The target is an anti-sigma factor antagonist from Planctomycetaceae.

Target sequence: MIHFHTYHLDGSDDVLIVELAGRLDTDSAETFFKRLDEEIENGHVKLVFDCHKLEHVSSLGFGMMIRGHSRVQKVDGAVRFARLEGIIAEAFQVVGFHKLFDNYESVEAAVASVA

Starting binder sequence: MKIFSEFWEILLEFRDKYGKEEQKRLFNIFADVVDEAGFDASDEEFERLLEKAAETDPAFRELYEELKRRRKQ

Co-folded model of the target and the binder:
């Protein structure tokens, strides 16, 4: 099960923080993308994924993150990652995401990078 | 999808062959294919979309031809 919580930092209303908790896998990947796409269609195209509570990502889960990237790039948006730690950070390195996406130690740093 | 994973591995294996901007450009082409395919594309549909992208980009075609070579084995 994946939990998808969104908010903004004070003074950064154009950057949506997407806090991910739990497992992004075959059972949750479609729900995750539908929620993400709704936010993009509502105009939220600068996205920070806060990953400190993320426990697992499957190949399909990575695929849905890739789809989100494609959607925002078409409208000059951006995707950043924050607080990738432990096994999840290792998984991102194995799949090469660290060469394709910027990762930040804090949500605040990630938000500043797209301002 | 098995073809998604196979192509993704090829993209990663060849990443050091290209400069940083070319890596990003090729990834963005792949990302567009993934977005067009959606959640429930068959492997056949996904491969067709890869082939379509390969028709218009020589570097991406090199990656697609590697996929085809591995699948013949």
């Amino acid at each position: 099960m994946i939990h998808f919580h969104t908010y903004h930092l004070d003074g950064s209303d154009d950057v949506l923080i997407v806090e991910l908790a739990g497992r992004l896998d075959t059972d949750s990947a479609e729900t995750f993308f539908k929620r993400l796409d709704e936010e993009i269609e509502n105009g939220h195209v600068k996205l920070v994924f806060d990953c400190h509570k993320l426990e697992h990502v499957s190949s399909l889960g990575f695929g849905m993150m890739i789809r989100g990237h494609s959607r925002v790039q078409k409208v000059d948006g951006a995707v950043r990652f924050a607080r990738l730690e432990g096994i999840i950070a290792e998984a991102f390195q194995v799949v090469g995401f660290h060469k394709l996406f910027d990762n930040y130690e804090s949500v605040e740093a990630a938000v500043a990078s797209v301002a | 999808m098995k073809i998604f994973s196979e192509f993704w591995e090829i993209l990663l294996e060849f990443r050091d062959k290209y400069g940083k901007e070319e890596q990003k450009r090729l990834f963005n082409i792949f990302a567009d294919v993934v977005d067009e395919a959606g959640f429930d594309a068959s492997d056949e549909e996904f491969e067709r979309l890869l082939e379509k992208a390969a028709e218009t980009d020589p570097a991406f075609r090199e990656l697609y031809e590697e996929l085809k070579r591995r699948r013949k084995q």

Every structure and effect described here is computed, not measured, and comes from how a model rates the predicted interface.

## Trial 1: Position 32

Problem: What happens when the starting binder's Asp32, in helix 2, is mutated to Ser?

Solution: The variant is less likely to bind, by the model. Asp32 hydrogen-bonds to target Ser70, and with the shorter, uncharged serine the binder finds no reliable placement. The starting design may depend on that bond, at least with its other residues as they are. It remains the incumbent, the best design so far.

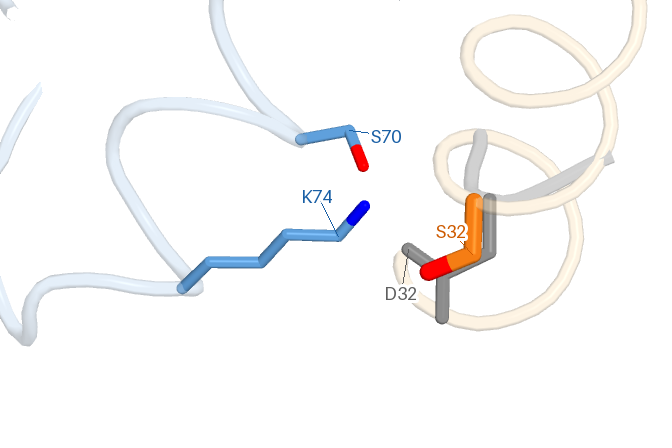
Asp32 to Ser beside target Ser70 and Lys74, with the old side chain gray, the new one orange and target residues blue. These views use one predicted model apiece and draw its polar contacts as dashes; the description keeps to bonds found in a majority of the models.

## Trial 2: Position 35

Problem: How does the binder respond to Asp35 to Gln, also in helix 2?

Solution: This mutation is expected to reduce affinity. Asp35 forms salt bridges with target Arg67, Arg71 and Lys74, and rests against Arg71. Glutamine can hydrogen-bond but has no charge to offer this positive cluster, which probably explains why the predicted complex becomes uncertain. Asp35 stays.

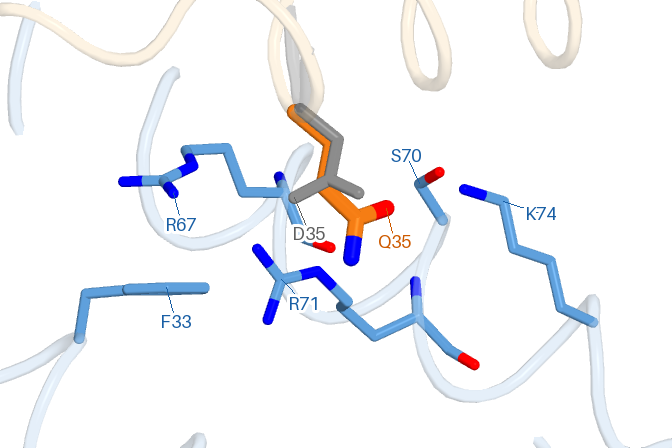
Asp35 to Gln, overlaid on the earlier pose, with target Arg67, Arg71 and Lys74.

## Trial 3: Position 39

Problem: What does Phe39 to Pro do in the loop after helix 2?

Solution: By the model, binding becomes less likely. The Phe39 ring lies against target Glu30 and Leu60, while the proline variant has no dependable pose. Proline is smaller and constrains the backbone, and this particular design may be unable to spare the ring's packing. The incumbent is unchanged.

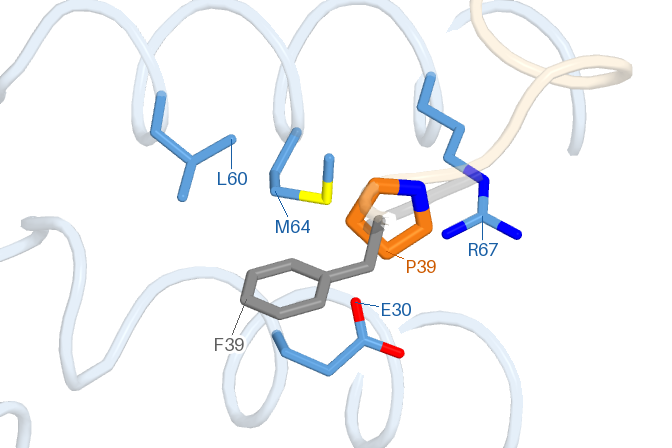
Phe39 to Pro near target Glu30, Leu60 and Met64.

## Trial 4: Positions 5 and 10

Problem: Helix 1 takes Ser5 to Met and Ile10 to Val. What is the effect?

Solution: The pair is expected to enhance affinity. Ser5 has no lasting contact with the target, but the longer, nonpolar methionine reaches target Ser59 and Val95. Position 10 makes no steady contact with either side chain. The added packing is a plausible cause, though the mutations are not tested separately. Both enter the new incumbent.

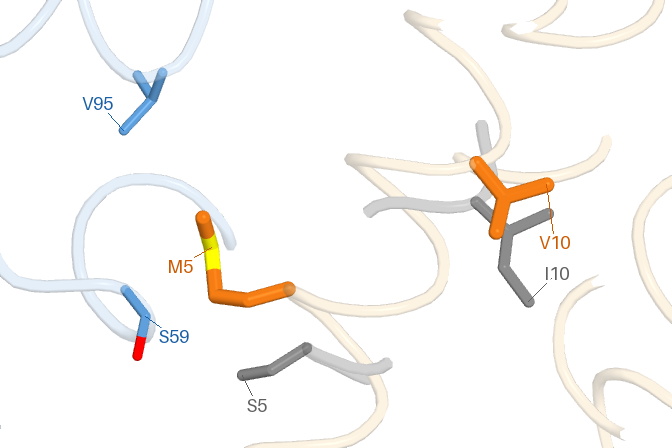
Ser5 to Met and Ile10 to Val, with target Ser59 and Val95.

## Trial 5: Positions 30 and 32

Problem: How do Phe30 to Arg and Asp32 to Glu, both in helix 2, fare together?

Solution: The variant is much less likely to bind, by the model, and is set aside. In the incumbent, binder Phe30 grazes target Ile66, while Asp32 hydrogen-bonds to target Ser70 and pairs with Lys74. No trustworthy pose survives the change. Arginine may put charge in a nonpolar spot, or glutamate's extra length may misplace the carboxylate.

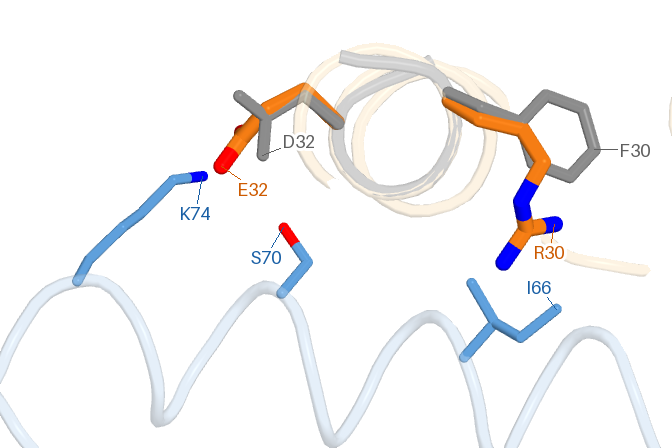
Phe30 to Arg and Asp32 to Glu, overlaid on the earlier pose, with target Ile66, Ser70 and Lys74.

## Trial 6: Positions 8, 32 and 39

Problem: What follows from combining Trp8 to Leu in helix 1, Asp32 to Ser in helix 2 and Phe39 to Glu in the loop?

Solution: A large gain in affinity is expected, and all three mutations pass into the incumbent. Trp8 packs against target Ile66, Phe97 and Leu100 and hydrogen-bonds to the Val95 backbone, whereas Leu8 only brushes Val95 and Leu100. Ser32 gives up the hydrogen bond and salt bridge for light contact with target Ser70 and Lys74. Glu39 still meets target Glu30 and Met64, but loses Leu60 and brings like charges close. Binder Asn28 gains contact with target Gln73.

These mostly lighter contacts do not explain the gain. Smaller side chains may let the helices seat better, but no single mutation can be credited. Ser32 is unfavorable alone in trial 1, so context appears to matter.

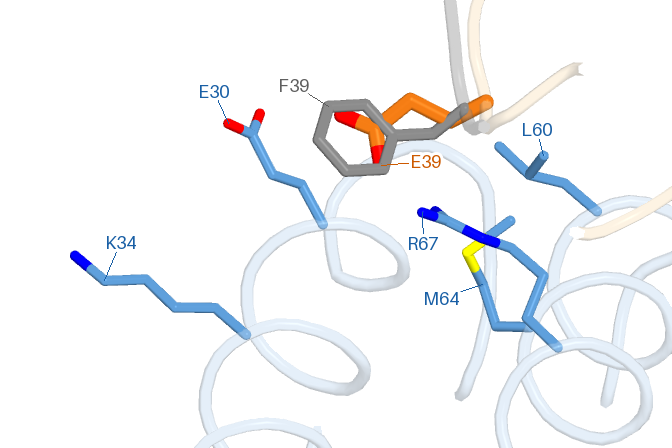
Phe39 to Glu near target Glu30, Leu60, Met64 and Arg67.

## Trial 7: Positions 31, 32 and 35

Problem: Helix 2 receives Ala31 to Ser, Ser32 to Ala and Asp35 to Gly. How does the prediction change?

Solution: Binding is far less likely, by the model, so the incumbent stands. Ala31 sits against target Ser70, Ser32 skims Ser70 and Lys74, and Asp35 forms salt bridges with Arg67 and Arg71. The variant cannot be placed with confidence. Glycine removes the charge and tends to loosen helices, making it a likely but unproven cause.

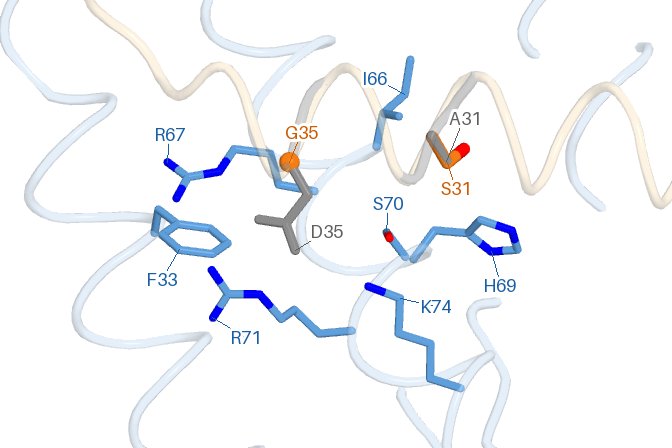
Asp35 to Gly and Ala31 to Ser, overlaid on the earlier pose, with target Arg67, Ser70 and Arg71.

## Trial 8: Positions 5, 27 and 35

Problem: What comes of Met5 to Ser in helix 1, with Phe27 to His and Asp35 to Gln in helix 2?

Solution: These mutations are expected to reduce affinity sharply, and none is kept. Met5 packs against target Ser59 and Val95, Phe27 nestles among Ile66, His69, Leu100 and Phe101, and Asp35 pairs with Arg67 and Arg71. The variant shortens the first, makes the second more polar and neutralizes the third. Any of these could account for its uncertain pose.

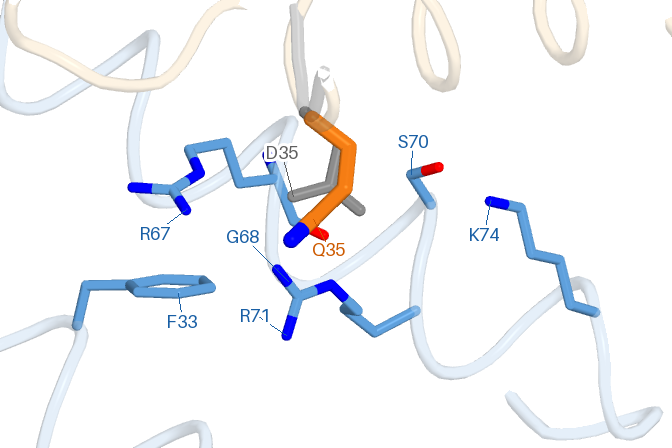
Asp35 to Gln, overlaid on the earlier pose, with target Arg67, Ser70 and Arg71.

## Trial 9: Positions 15 and 30

Problem: What is the result of Arg15 to Tyr in helix 1 and Phe30 to Trp in helix 2?

Solution: The model makes this variant much less likely to bind, and it is dropped. Arg15 only just reaches target Lys99, as Phe30 does Ile66, yet replacing them leaves no convincing complex. Such light contacts explain little. Tryptophan's double ring might crowd the binder's own packing, but the tyrosine could also be responsible.

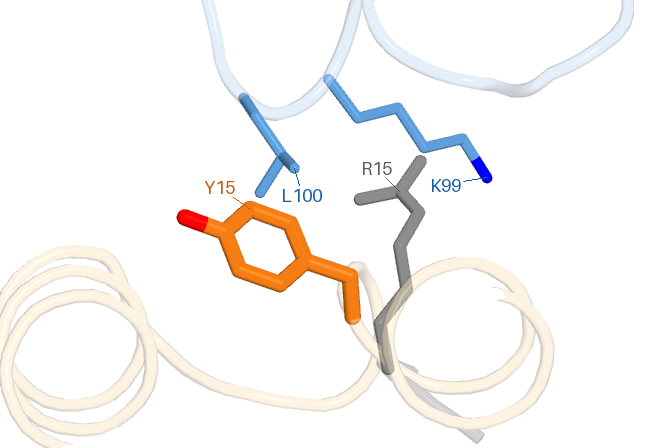
Arg15 to Tyr beside target Lys99 and Leu100.

## Trial 10: Position 22

Problem: How does Glu22 to Thr, in helix 2, affect the design?

Solution: A large loss of affinity is expected. Neither side chain contacts the target steadily, but other parts shift: binder Met5 loses target Ser59, Leu12 loses Lys99 and Asn28 loses Gln73, while Val34 gains Arg67. Threonine's branched side chain suits helices less well than glutamate, so the effect may travel through the binder's fold. Glu22 is retained.

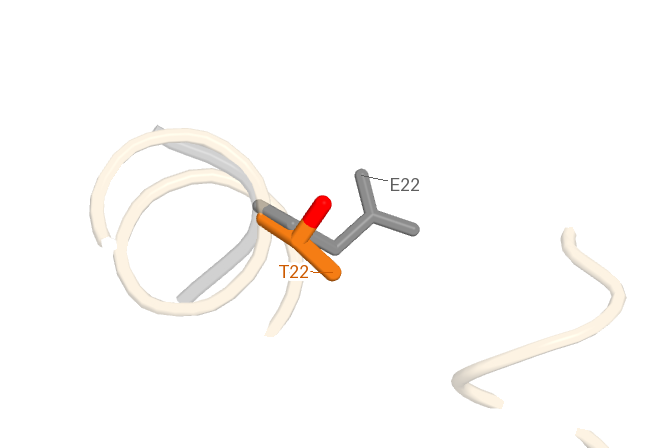
Glu22 to Thr, with no target residue near enough to draw.

## Trial 11: Positions 5 and 30

Problem: What happens with Met5 to Ile in helix 1 and Phe30 to Leu in helix 2?

Solution: The pair leaves the binder far less likely to bind, by the model, and is not adopted. Met5 reaches target Ser59 and Val95, and Phe30 lightly touches Ile66. Both replacements are nonpolar, yet the pose becomes unreliable. Shape may matter here, since isoleucine is shorter and stiffer than methionine, and leucine lacks the flat ring.

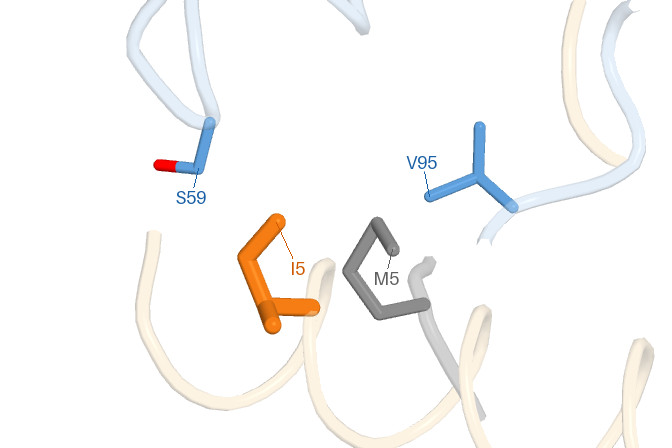
Met5 to Ile beside target Ser59 and Val95.

## Trial 12: Position 4

Problem: What does Phe4 to Met do near the start of helix 1?

Solution: It is expected to enhance affinity, and the variant becomes the incumbent. Phe4 packs against target Gly63 and Ile66, while Met4 keeps only Gly63. Glycine has no side chain, so the binder comes close to the target helix here. A flexible methionine may fit that shallow surface better than a rigid ring.

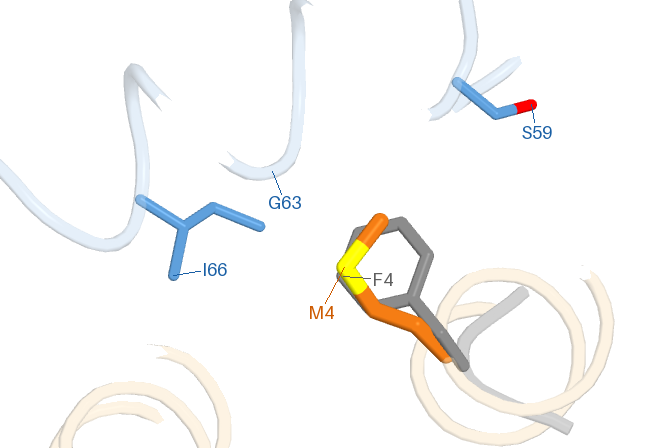
Phe4 to Met with target Ser59, Gly63 and Ile66.

## Trial 13: Position 24

Problem: How does Lys24 to Arg, in helix 2, compare with the incumbent?

Solution: Expected affinity is essentially unchanged. Neither residue holds a contact with the target, and both are long and positive, so the interface probably sees little difference. Lys24 stays.

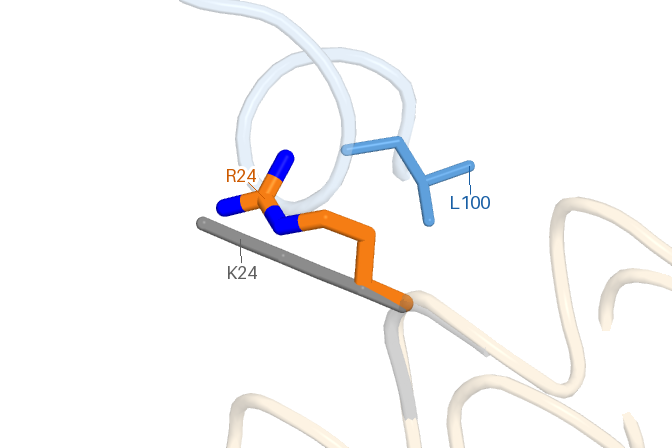
Lys24 to Arg, with target Leu100.

## Trial 14: Positions 30 and 39

Problem: What is the effect of Phe30 to Tyr in helix 2 with Glu39 to Pro in the loop?

Solution: The variant is about as likely to bind as the incumbent, by the model, and does not replace it. Tyr30 packs against target Ile66 more fully than Phe30, but binder Phe27 loses its own contact there. Pro39 keeps the packing on target Met64 and removes the like charge near target Glu30. The changes may offset one another, or each may matter little.

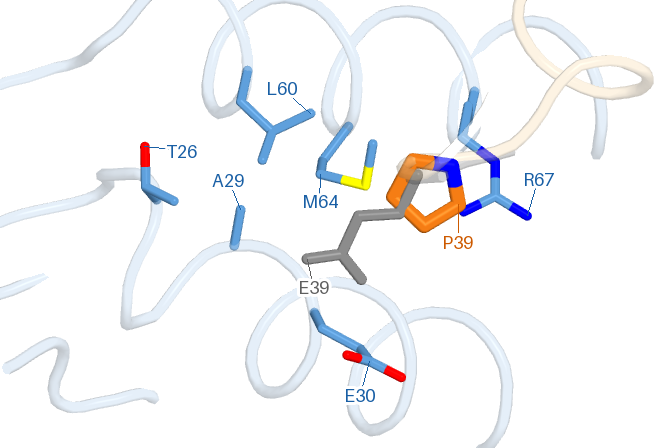
Glu39 to Pro near target Glu30, Leu60 and Met64.

## Trial 15: Positions 24 and 46

Problem: What results from Lys24 to Arg in helix 2 together with Phe46 to Met in helix 3?

Solution: No appreciable change in affinity is expected. Neither position engages the target before or after, and the swaps preserve positive charge and nonpolar character respectively. The incumbent carries on.

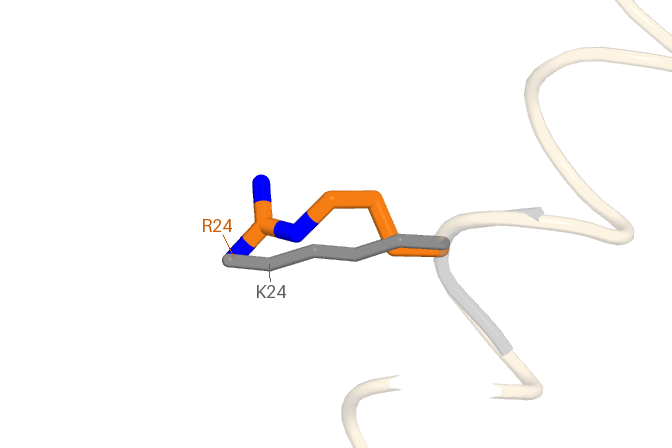
Lys24 to Arg, with no target residue within drawing range.

## Trial 16: Position 39

Problem: What does the loop mutation Glu39 to Pro do alone?

Solution: By the model, the likelihood of binding holds level, and Glu39 remains. Both residues pack against target Met64, and removing the negative charge near target Glu30 brings no evident benefit. Comparison with trial 14 suggests that Tyr30 is roughly neutral too. Unlike the starting design, this incumbent accepts proline, perhaps because the rest of its interface holds better.

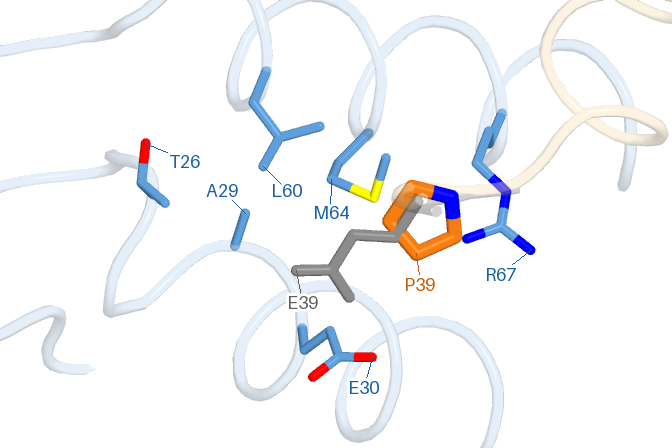
Glu39 to Pro with target Glu30, Met64 and Arg67.

## Trial 17: Position 3

Problem: How does the binder take Ile3 to Ala in helix 1?

Solution: Affinity is expected to stay much the same. Position 3 has no consistent target contact with either residue, and alanine suits a helix, so the lost bulk seems unimportant. The incumbent keeps Ile3.

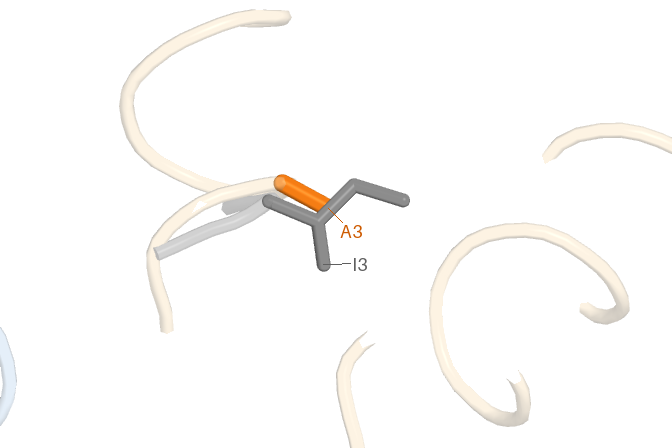
Ile3 to Ala, with no target residue close enough to show.

## Trial 18: Positions 32, 56 and 72

Problem: What follows from Ser32 to Asp in helix 2, Thr56 to Glu in helix 3 and Lys72 to Ala in helix 4?

Solution: The combination is expected to reduce affinity and is not carried forward. Ser32 brushes target Ser70, Gln73 and Lys74, whereas Asp32 restores the hydrogen bond to Ser70. Binder Asp35 regains its salt bridge with target Lys74, but Asn28 loses Gln73. Positions 56 and 72 make no steady target contact, though they could act through the fold. The cause is unresolved, but added polar bonds do not guarantee a better prediction.

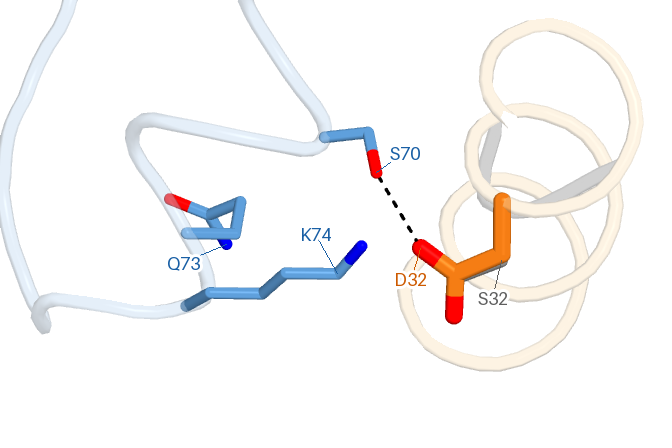
Ser32 to Asp beside target Ser70, Gln73 and Lys74.

## Trial 19: Positions 4, 27 and 39

Problem: How do Met4 to Tyr in helix 1, Phe27 to His in helix 2 and Glu39 to Ala in the loop fare?

Solution: The variant is far less likely to bind, by the model, and the incumbent holds. Met4 lies on target Gly63, Phe27 packs among Ile66, His69, Leu100 and Phe101, and Glu39 touches Met64. No credible pose remains. As in trial 8, histidine may be too polar for its largely nonpolar surroundings, though neither trial isolates it, and tyrosine returns a ring to position 4.

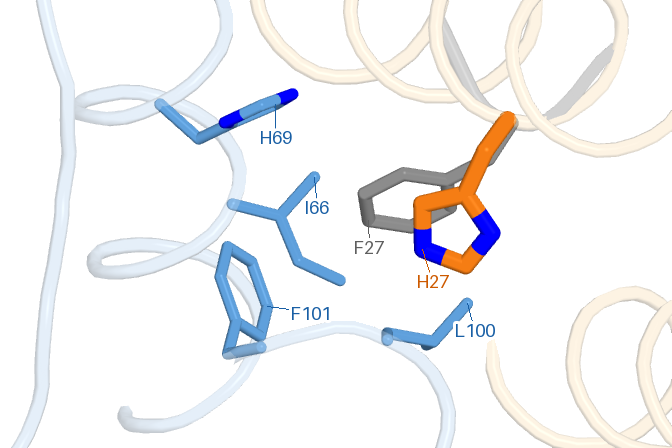
Phe27 to His, overlaid on the earlier pose, with target Ile66, His69, Leu100 and Phe101.

## The final design

The best design comes from trial 12 and carries Phe4 to Met, Ser5 to Met, Trp8 to Leu, Ile10 to Val, Asp32 to Ser and Phe39 to Glu. Its interface is confidently predicted, and it is much more likely to bind than the start, by the model.

Final binder sequence: MKIMMEFLEVLLEFRDKYGKEEQKRLFNIFASVVDEAGEDASDEEFERLLEKAAETDPAFRELYEELKRRRKQ

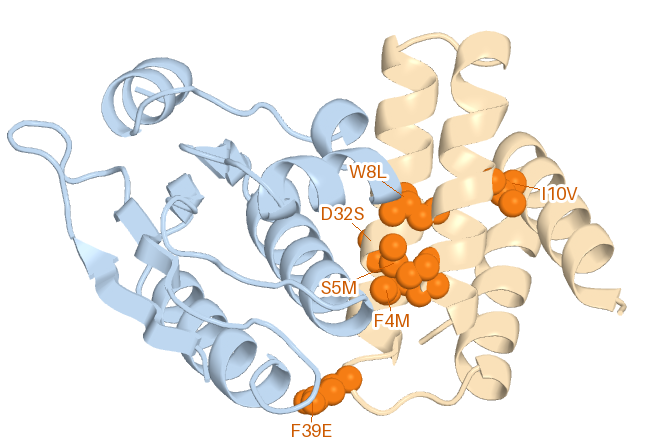
The whole final complex, with the target pale blue, the binder pale orange and side chains that differ from the start as orange spheres.

## What this target wants

Along helix 1, the predictions favor nonpolar side chains of moderate size: Met4 on target Gly63, Met5 on Ser59 and Val95, Leu8 on Phe97 and Leu100, and Leu12 on Gly96, Lys99 and Leu100.

On helix 2, they favor Phe27 among target Ile66, His69, Leu100 and Phe101, and a negative Asp35 facing Arg67 and Arg71. Between these, Asn28 hydrogen-bonds to target His69, small Ala31 sits against Ser70, and nonpolar Val34 covers Gly63 and Ile66. In this design, binder position 30 accepts Phe or Tyr, Ser serves at 32, and 39 takes Glu or Pro.

The predictions argue against removing the charge at 35, returning Phe to 4, or placing Thr at 22 despite its lack of target contact. His at 27 and Arg, Trp or Leu at 30 also warrant caution, though they are tested only alongside other mutations.